# Designing a minibinder around H51 of a BON domain protein

H51 sits on a helix of our target, a BON domain-containing protein from Actinomycetota. Histidine is a versatile residue to find in a binding site, since its ring can both lie against other side chains and form hydrogen bonds.

Target sequence: MNASGPSTYQLRVDGHLDDHWSTLLGNLTVTREHDGTSTLTGPLADQAQLHAVLATLRDIGATILSLGVSEPAAENSR

The starting minibinder, 90 residues long: SNLENSEDVQVFIFYEGNLVYIYVISKKPLTEEFRNKIKKILEKYRVEIEDEYFGAKLIQLLFKRSYKKAIKALKKLFKEYGIKIEEREQ

Backbone model:
């Protein structure tokens, strides 16, 4: 049900991102991983925000390792 | 060599209005051969690209979704490489 909330995203990038990038990257939560990568997680309002986040990561020279998309469908499994 | 297999490479196809966004995201550098095959498909179907980026580990393509034959050919290429495709409509 796409009316129940926005999609959530998980991006893995190589390296550790400076804290201030979170606000420029759609307010995604930045988690610095022990293996030297960073994970950006959270909801984005629409695909346009996703495209902007990916373009910003490309422009700052970040290496994108993976992208995940999750739908808010877990409520049906209860 | 299978550098573009599903374990190291993701393809996302996002449809938005009259546009399609195609992202190829790889953990390892994509081969020049793979990039050239994509370029040849775009040339074959005379796709008018709105925006593109061809990097070592990221390919971004933006064009009108009306280029259905080109999209079909790209999807066939990705499947030939064993790459899983995630398609989403917005």
């Amino acid at each position: 049900m796409n009316a129940s909330g926005p999609s959530t995203y998980q991006l893995r990038v190589d390296g550790h991102l400076d804290d201030h990038w979170s606000t420029l990257l759609g307010n995604l939560t930045v988690t610095r991983e022990h293996d030297g990568t960073s994970t950006l997680t959270g909801p984005l309002a629409d695909q346009a925000q996703l495209h902007a986040v990916l373009a910003t990561l490309r422009d700052i020279g970040a290496t994108i390792l993976s992208l995940g998309v999750s739908e808010p469908a877990a409520e049906n499994s209860r | 060599s299978n550098l573009e297999n599903s374990e190291d490479v993701q393809v996302f196809i996002f449809y938005e209005g009259n546009l399609v966004y195609i992202y190829v995201i790889s953990k390892k550098p994509l081969t020049e051969e793979f990039r050239n095959k994509i370029k040849k498909i775009l040339e074959k179907y005379r796709v008018e690209i709105e925006d593109e980026y061809f990097g070592a580990k990221l390919i971004q393509l933006l064009f009108k979704r009306s280029y259905k034959k080109a999209i079909k050919a790209l999807k066939k290429l990705f499947k030939e490489y064993g790459i899983k495709i995630e398609e989403r409509e917005q």

None of these binders has been made or assayed, so every structure and outcome here is a prediction.

Around H51, the target's helix carries Q47, L50, L54 and R58, and a nearby strand carries L65, S66, L67 and V69. The binder meets this surface with its own strands. Each round makes replacements in the running best, which at first is the starting design.

## Round 1: Q10M, I25L, L58F, R88D

What happens when four contact residues change together? Binder Q10 hydrogen-bonds to the backbone of target L67, I25 rests on I64 and L67, L58 touches R58, and R88 forms a salt bridge with E71.

The set is predicted to be very damaging, and no reliable complex emerges. Aspartate may repel target E71, but its effect cannot be separated from the others.

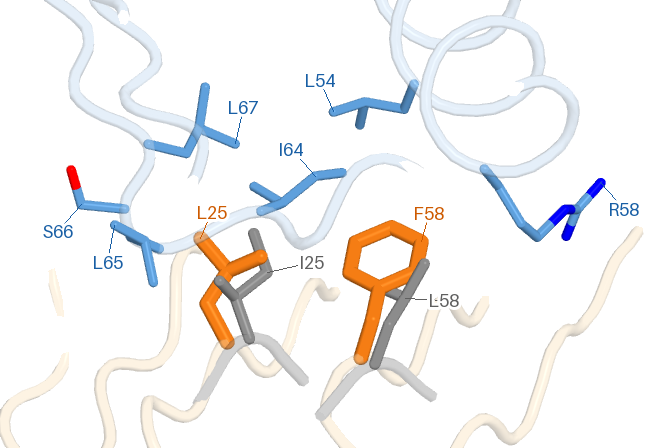
I25L and L58F near target R58, I64 and L67, with old side chains in gray, new ones in orange and target residues in blue. These views use one predicted model apiece and draw its polar contacts as dashes; the text counts only contacts that most of the models share.

## Round 2: F14N, Y21N

Can asparagines stand in for two aromatic rings? Binder F14 covers target Q47, L50 and H51, while Y21 leans on H51.

The variant ranks far worse, with no dependable binding arrangement. Small polar amides probably cannot cover the helix as the rings do.

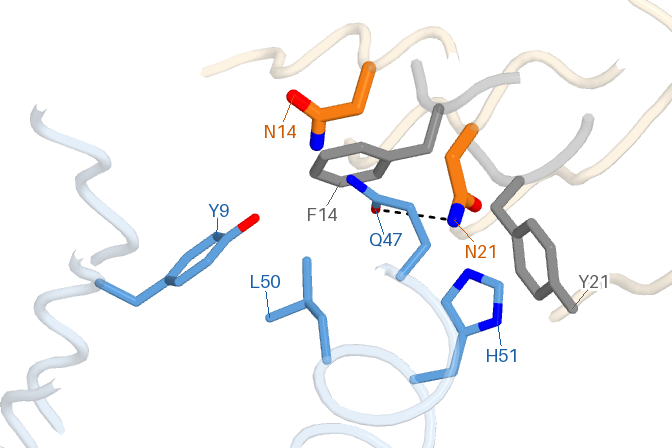
F14N and Y21N beside target Q47, L50 and H51.

## Round 3: Y21H, R88E

What if binder Y21, against target H51, becomes histidine, while R88, paired with target E71, reverses its charge?

Binding is predicted to be much weaker. Binder H21 touches Q47 instead, and target H51 loses its contact with F14 and its hydrogen bond with Y23, though it gains one with Q60. Binder E88 lies close to E71, so repulsion plausibly contributes.

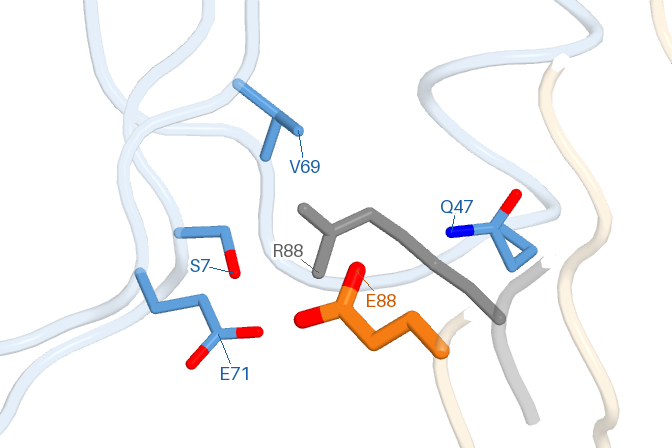
R88E near target V69 and E71.

## Round 4: F12P, Y21L

How do proline and leucine fare in place of binder F12, which lies on target L67, and Y21, which lies on H51?

The pair is expected to hurt badly, and the binder cannot be placed with confidence. Proline lacks a backbone NH and may disrupt the first strand, on top of the loss of two rings.

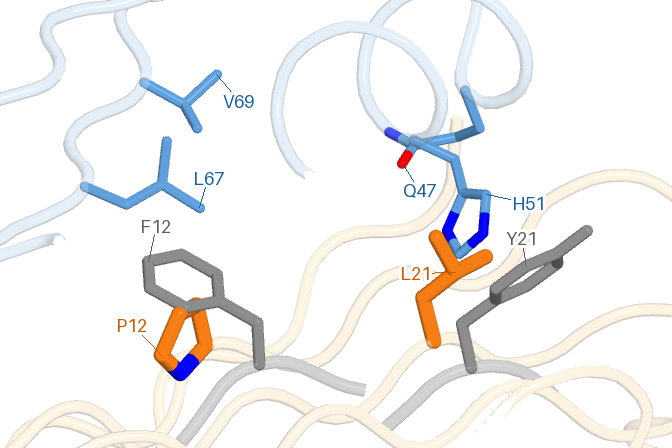
F12P and Y21L near target L67 and H51.

## Round 5: F14R

Does arginine suit the spot where binder F14 meets target Q47, L50 and H51?

This single replacement ranks worse. Of those three partners, R14 keeps only Q47, the binder shifts, and its Y23 loses the hydrogen bond to H51. A hydrophobic ring seems a better match for L50 than a charged group.

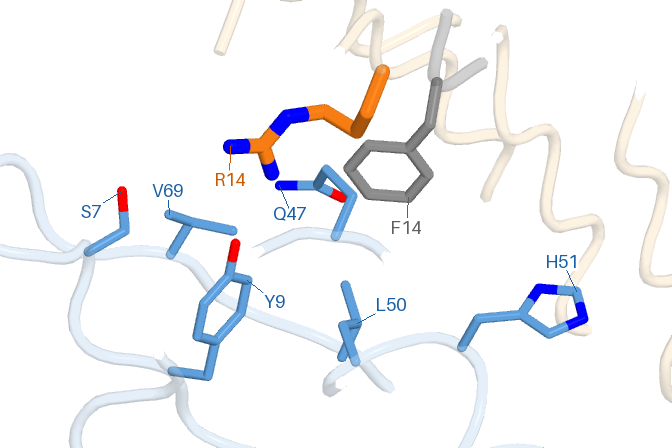
F14R facing target Q47, L50 and H51.

## Round 6: Q10Y, F14H, E16D, R88S

What comes of reworking the first strand along with R88? Binder Q10 bonds to the backbone of target L67, F14 covers the helix, E16 grazes it, and R88 pairs with E71.

The combination is expected to reduce affinity sharply. Without a trustworthy model of the complex, no one replacement can be blamed.

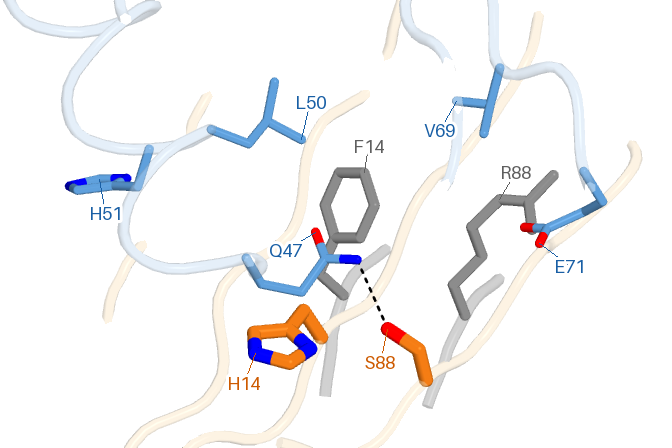
F14H and R88S with target L50, H51, V69 and E71.

## Round 7: Y53G, F54I, K57R, Q60I

How does the other side of the interface respond? Binder Y53 rests on target R58 and Q60 hydrogen-bonds to it, while K57 skims T63 and F54 has no lasting contact.

The design ranks far worse, and its position on the target is uncertain. Changing two partners of R58 may be costly, and glycine may also loosen the third strand.

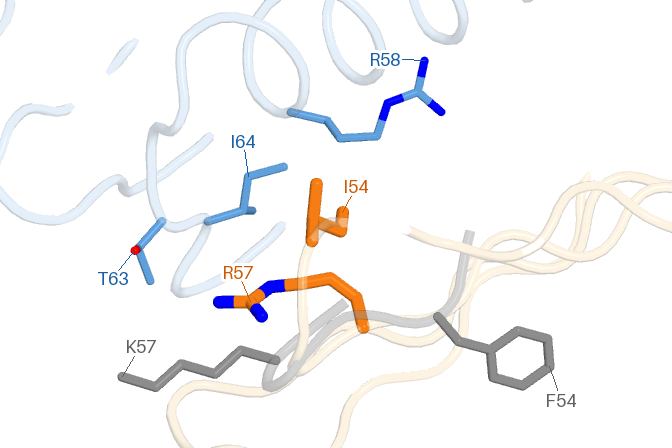
F54I and K57R, laid onto the earlier design's pose, near target R58, T63 and I64.

## Round 8: I25R, R88K

Can arginine replace binder I25, against target I64 and L67, while lysine takes over from R88 opposite E71?

The variant is predicted to bind far more weakly and has no convincing fit. Burying a charge among hydrophobic residues is a likely cost, although R88K may share the blame.

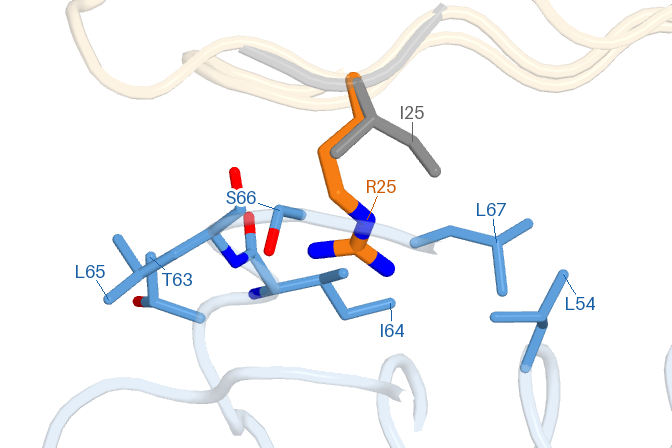
I25R, laid onto the earlier design's pose, near target L54, I64 and L67.

## Round 9: L62A

Does it matter if binder L62, a fourth-strand residue with no consistent target contact, shrinks to alanine?

L62A is predicted to be advantageous and joins the running best. A62 only brushes target H51, but binder F14 trades H51 for V69, E16 reaches D46, and Q60 now engages H51 and L54. Removing bulk may let the sheet settle against the helix.

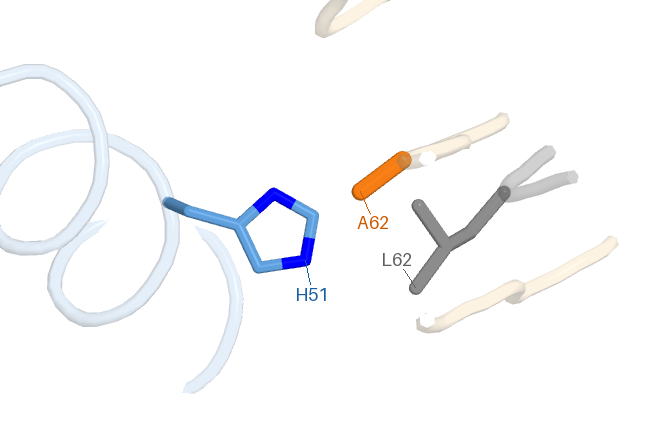
L62A opposite target H51.

## Round 10: Q60I, R88E

What if binder Q60, now hydrogen-bonded to target H51 and R58, becomes isoleucine, and R88, the partner of E71, becomes glutamate?

The result ranks far worse. I60 touches R58 without those bonds, and E88 again puts a negative charge beside E71. That feature, shared with round 3, makes repulsion a reasonable suspect.

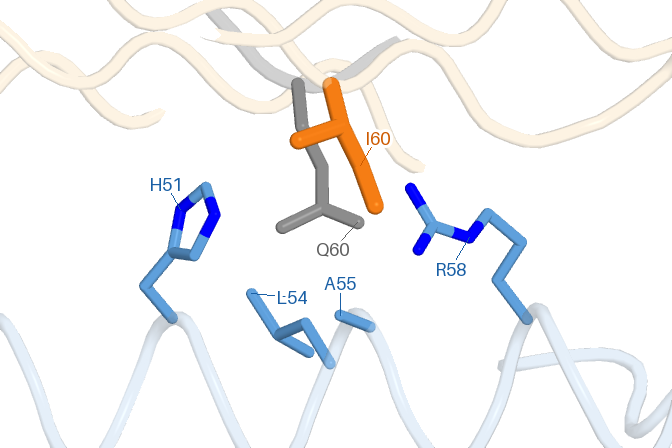
Q60I beside target H51, L54 and R58.

## Round 11: E16N, Y53F, Q60A, A62K

How do four replacements along the target's helix fare? Binder E16 contacts D46 and Q47, Y53 meets R58, Q60 bonds to H51 and R58, and A62 lies just within reach of H51.

They are predicted to be highly damaging, leaving no well-defined complex. Lysine may refill the space opened at position 62, though it is not tried alone.

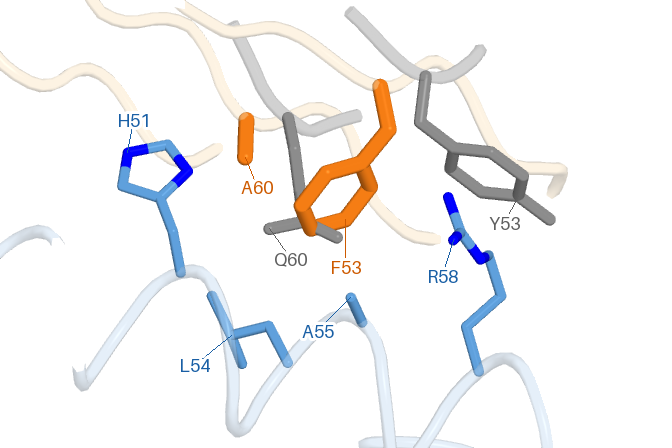
Q60A and Y53F near target H51, L54 and R58.

## Round 12: F54I, K57R

What do two of round 7's replacements do by themselves? Binder F54 makes no regular contact, and K57, in a loop, skims target T63.

The pair ranks better and is carried forward. I54 stays off the target and R57 still only skims T63, so the contacts do not explain the gain. Round 7's loss now looks more attributable to Y53G or Q60I, though that design also lacks L62A.

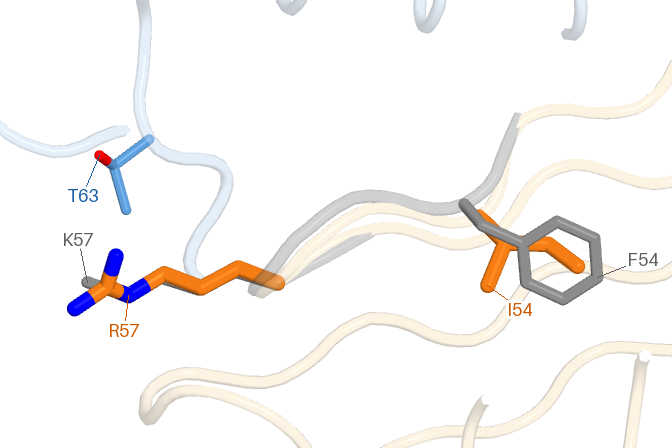
K57R and F54I with target T63.

## Round 13: L3I, I49A, L58N, Q60L

What if two fourth-strand positions swap polarity? Binder L58 lies against target R58 and I64, and Q60 bonds to H51 and R58 while touching L54. L3 and I49 have no stable target contacts.

The design is predicted to bind more tightly, and all four replacements enter the running best. Binder N58 hydrogen-bonds to the backbone of I64, L60 nestles against target L54 and R58, and I25 extends to L65 and S66. An amide for exposed backbone and a leucine for a hydrophobic patch make chemical sense, but neither is isolated.

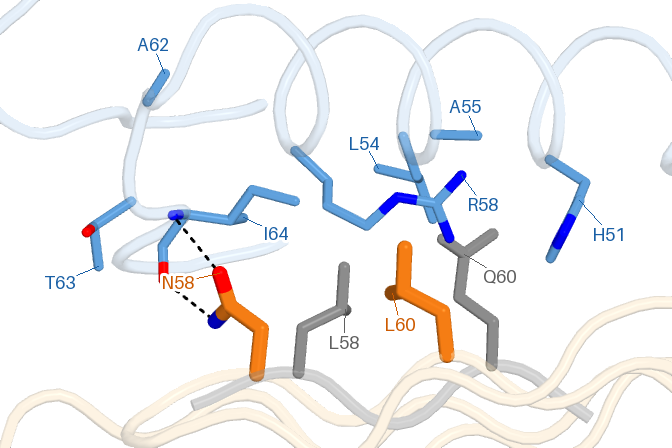
Q60L and L58N against target L54, R58 and I64.

## Round 14: S6P, I38V, Y53W, R57H

Is there room for different rings at 53 and 57? Binder Y53 rests on target R58, and R57 now has a salt bridge to target D14 and a hydrogen bond to T63. S6 and I38 sit in helices, without steady contacts.

The set is predicted to be tolerated, leaving the running best unchanged. W53 still covers R58, and H57 touches T63 without either polar link.

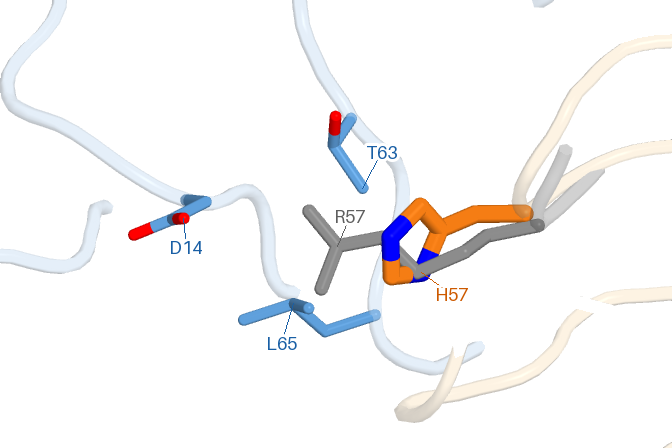
R57H near target D14 and T63.

## Round 15: F14D, Y23F

What happens when position 14 turns acidic and position 23 loses its hydroxyl? Binder F14 touches target Q47 and L50, while Y23 spans L50, H51 and L54 and hydrogen-bonds to H51.

The pair is expected to reduce affinity. The new aspartate loses L50, and F23 keeps its neighbors but not the bond. Either could matter, and both losses echo round 5.

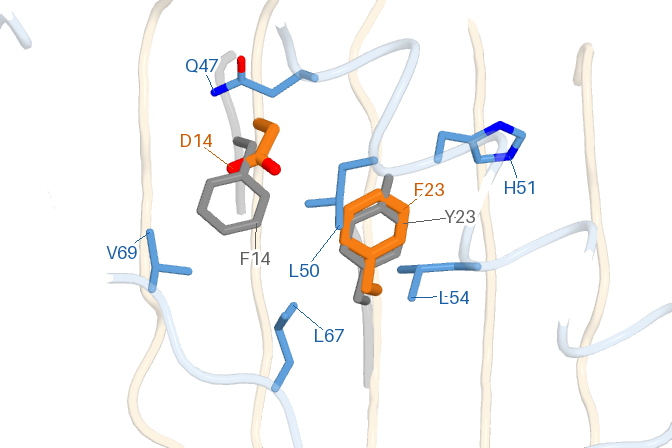
F14D and Y23F along target Q47, L50, H51 and L54.

## Round 16: R57F

Does binder R57 need its links to target D14 and T63? Phenylalanine can form neither.

The variant ranks about the same and is not adopted. F57 simply lies against T63, suggesting that the polar links add little net benefit, perhaps because water competes for them.

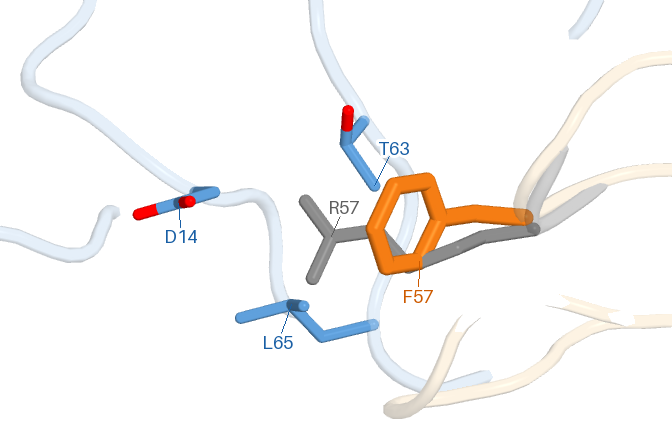
R57F near target D14, T63 and L65.

## Round 17: R57H, L60I

What if binder R57, linked to target D14 and T63, becomes histidine while L60, on L54 and R58, becomes isoleucine?

Predicted binding is essentially unchanged, so the running best stays. H57 touches T63 and I60 keeps both partners, so either hydrophobic shape appears to fit.

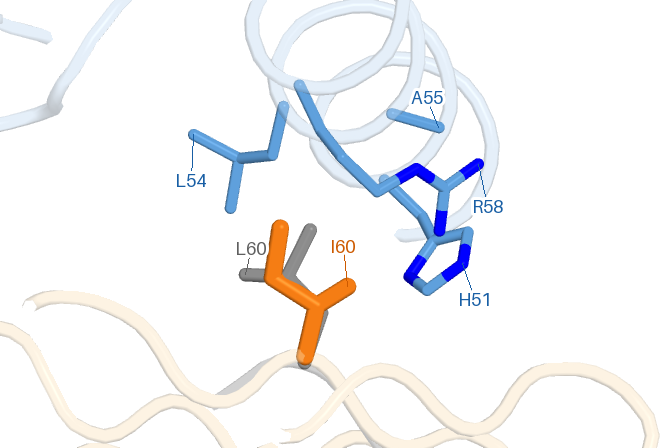
L60I against target L54 and R58.

## Round 18: R57Y

How does tyrosine compare with binder R57 beside target D14 and T63?

It is expected neither to help nor to hurt, and arginine is retained. Y57 rests on T63 without the salt bridge, much as histidine and phenylalanine do.

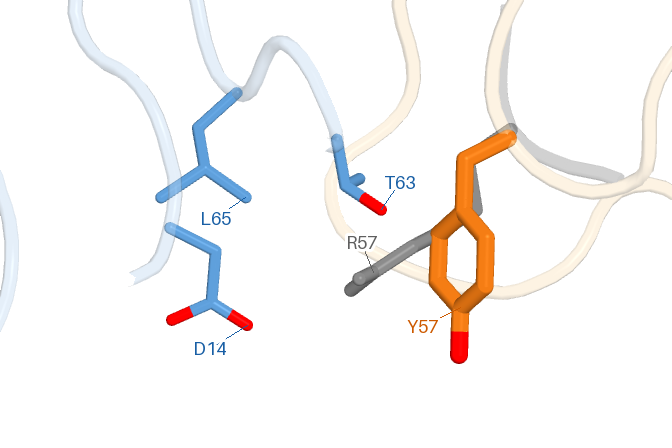
R57Y beside target D14 and T63.

## Round 19: Y21L, K27V, R57V, R88K

Can smaller side chains serve at four positions? Binder Y21 touches target Q47 and H51, K27 grazes L65, R57 engages D14 and T63, and R88 lies along V69 and E71.

The variant ranks far worse. L21 loses H51, V57 hardly reaches T63, and L60 slips off target R58. K88 forms a salt bridge with E71 but leaves V69. Thinner packing in several places is the likely cause.

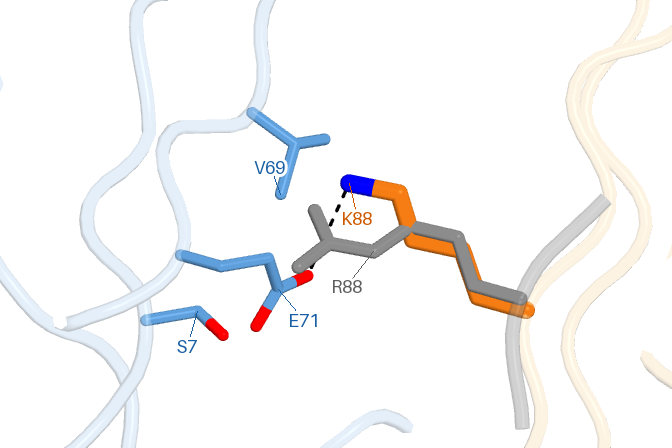
R88K near target V69 and E71.

## The design with L3I, I49A, F54I, K57R, L58N, Q60L and L62A

The overall best comes from round 13. It ranks far better than the start, and its interface is modelled with confidence.

Final sequence: SNIENSEDVQVFIFYEGNLVYIYVISKKPLTEEFRNKIKKILEKYRVEAEDEYIGARNILLAFKRSYKKAIKALKKLFKEYGIKIEEREQ

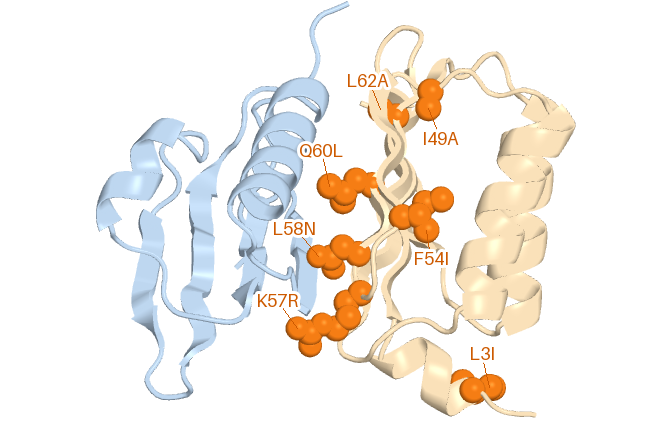
The final complex, with the target in pale blue, the binder in pale orange and side chains that differ from the start as orange spheres.

## What this target wants from a binder

The predictions favor aromatic cover for the target's helix, with binder F14, Y21 and Y23 over Q47, L50, H51 and L54. Only F14 is probed alone. Nearby, they favor a small alanine at binder position 62, leucine or isoleucine at 60, and a ring at 53 against target R58, which also forms a salt bridge with binder D51.

Along the target's strand and the loop before it, the favored design pairs hydrophobic F12 and I25 with the amides Q10 and N58, which bond to target backbone. Arginine at binder position 88 suits V69 and E71. Position 57 is permissive, accepting arginine, histidine, phenylalanine or tyrosine against T63.

The predictions argue against charge at binder position 14. Less directly, since these replacements come with others, they also disfavor an acid at 88, a charge at 25 or 62, a smaller residue at 21, and proline or glycine in the contacting strands.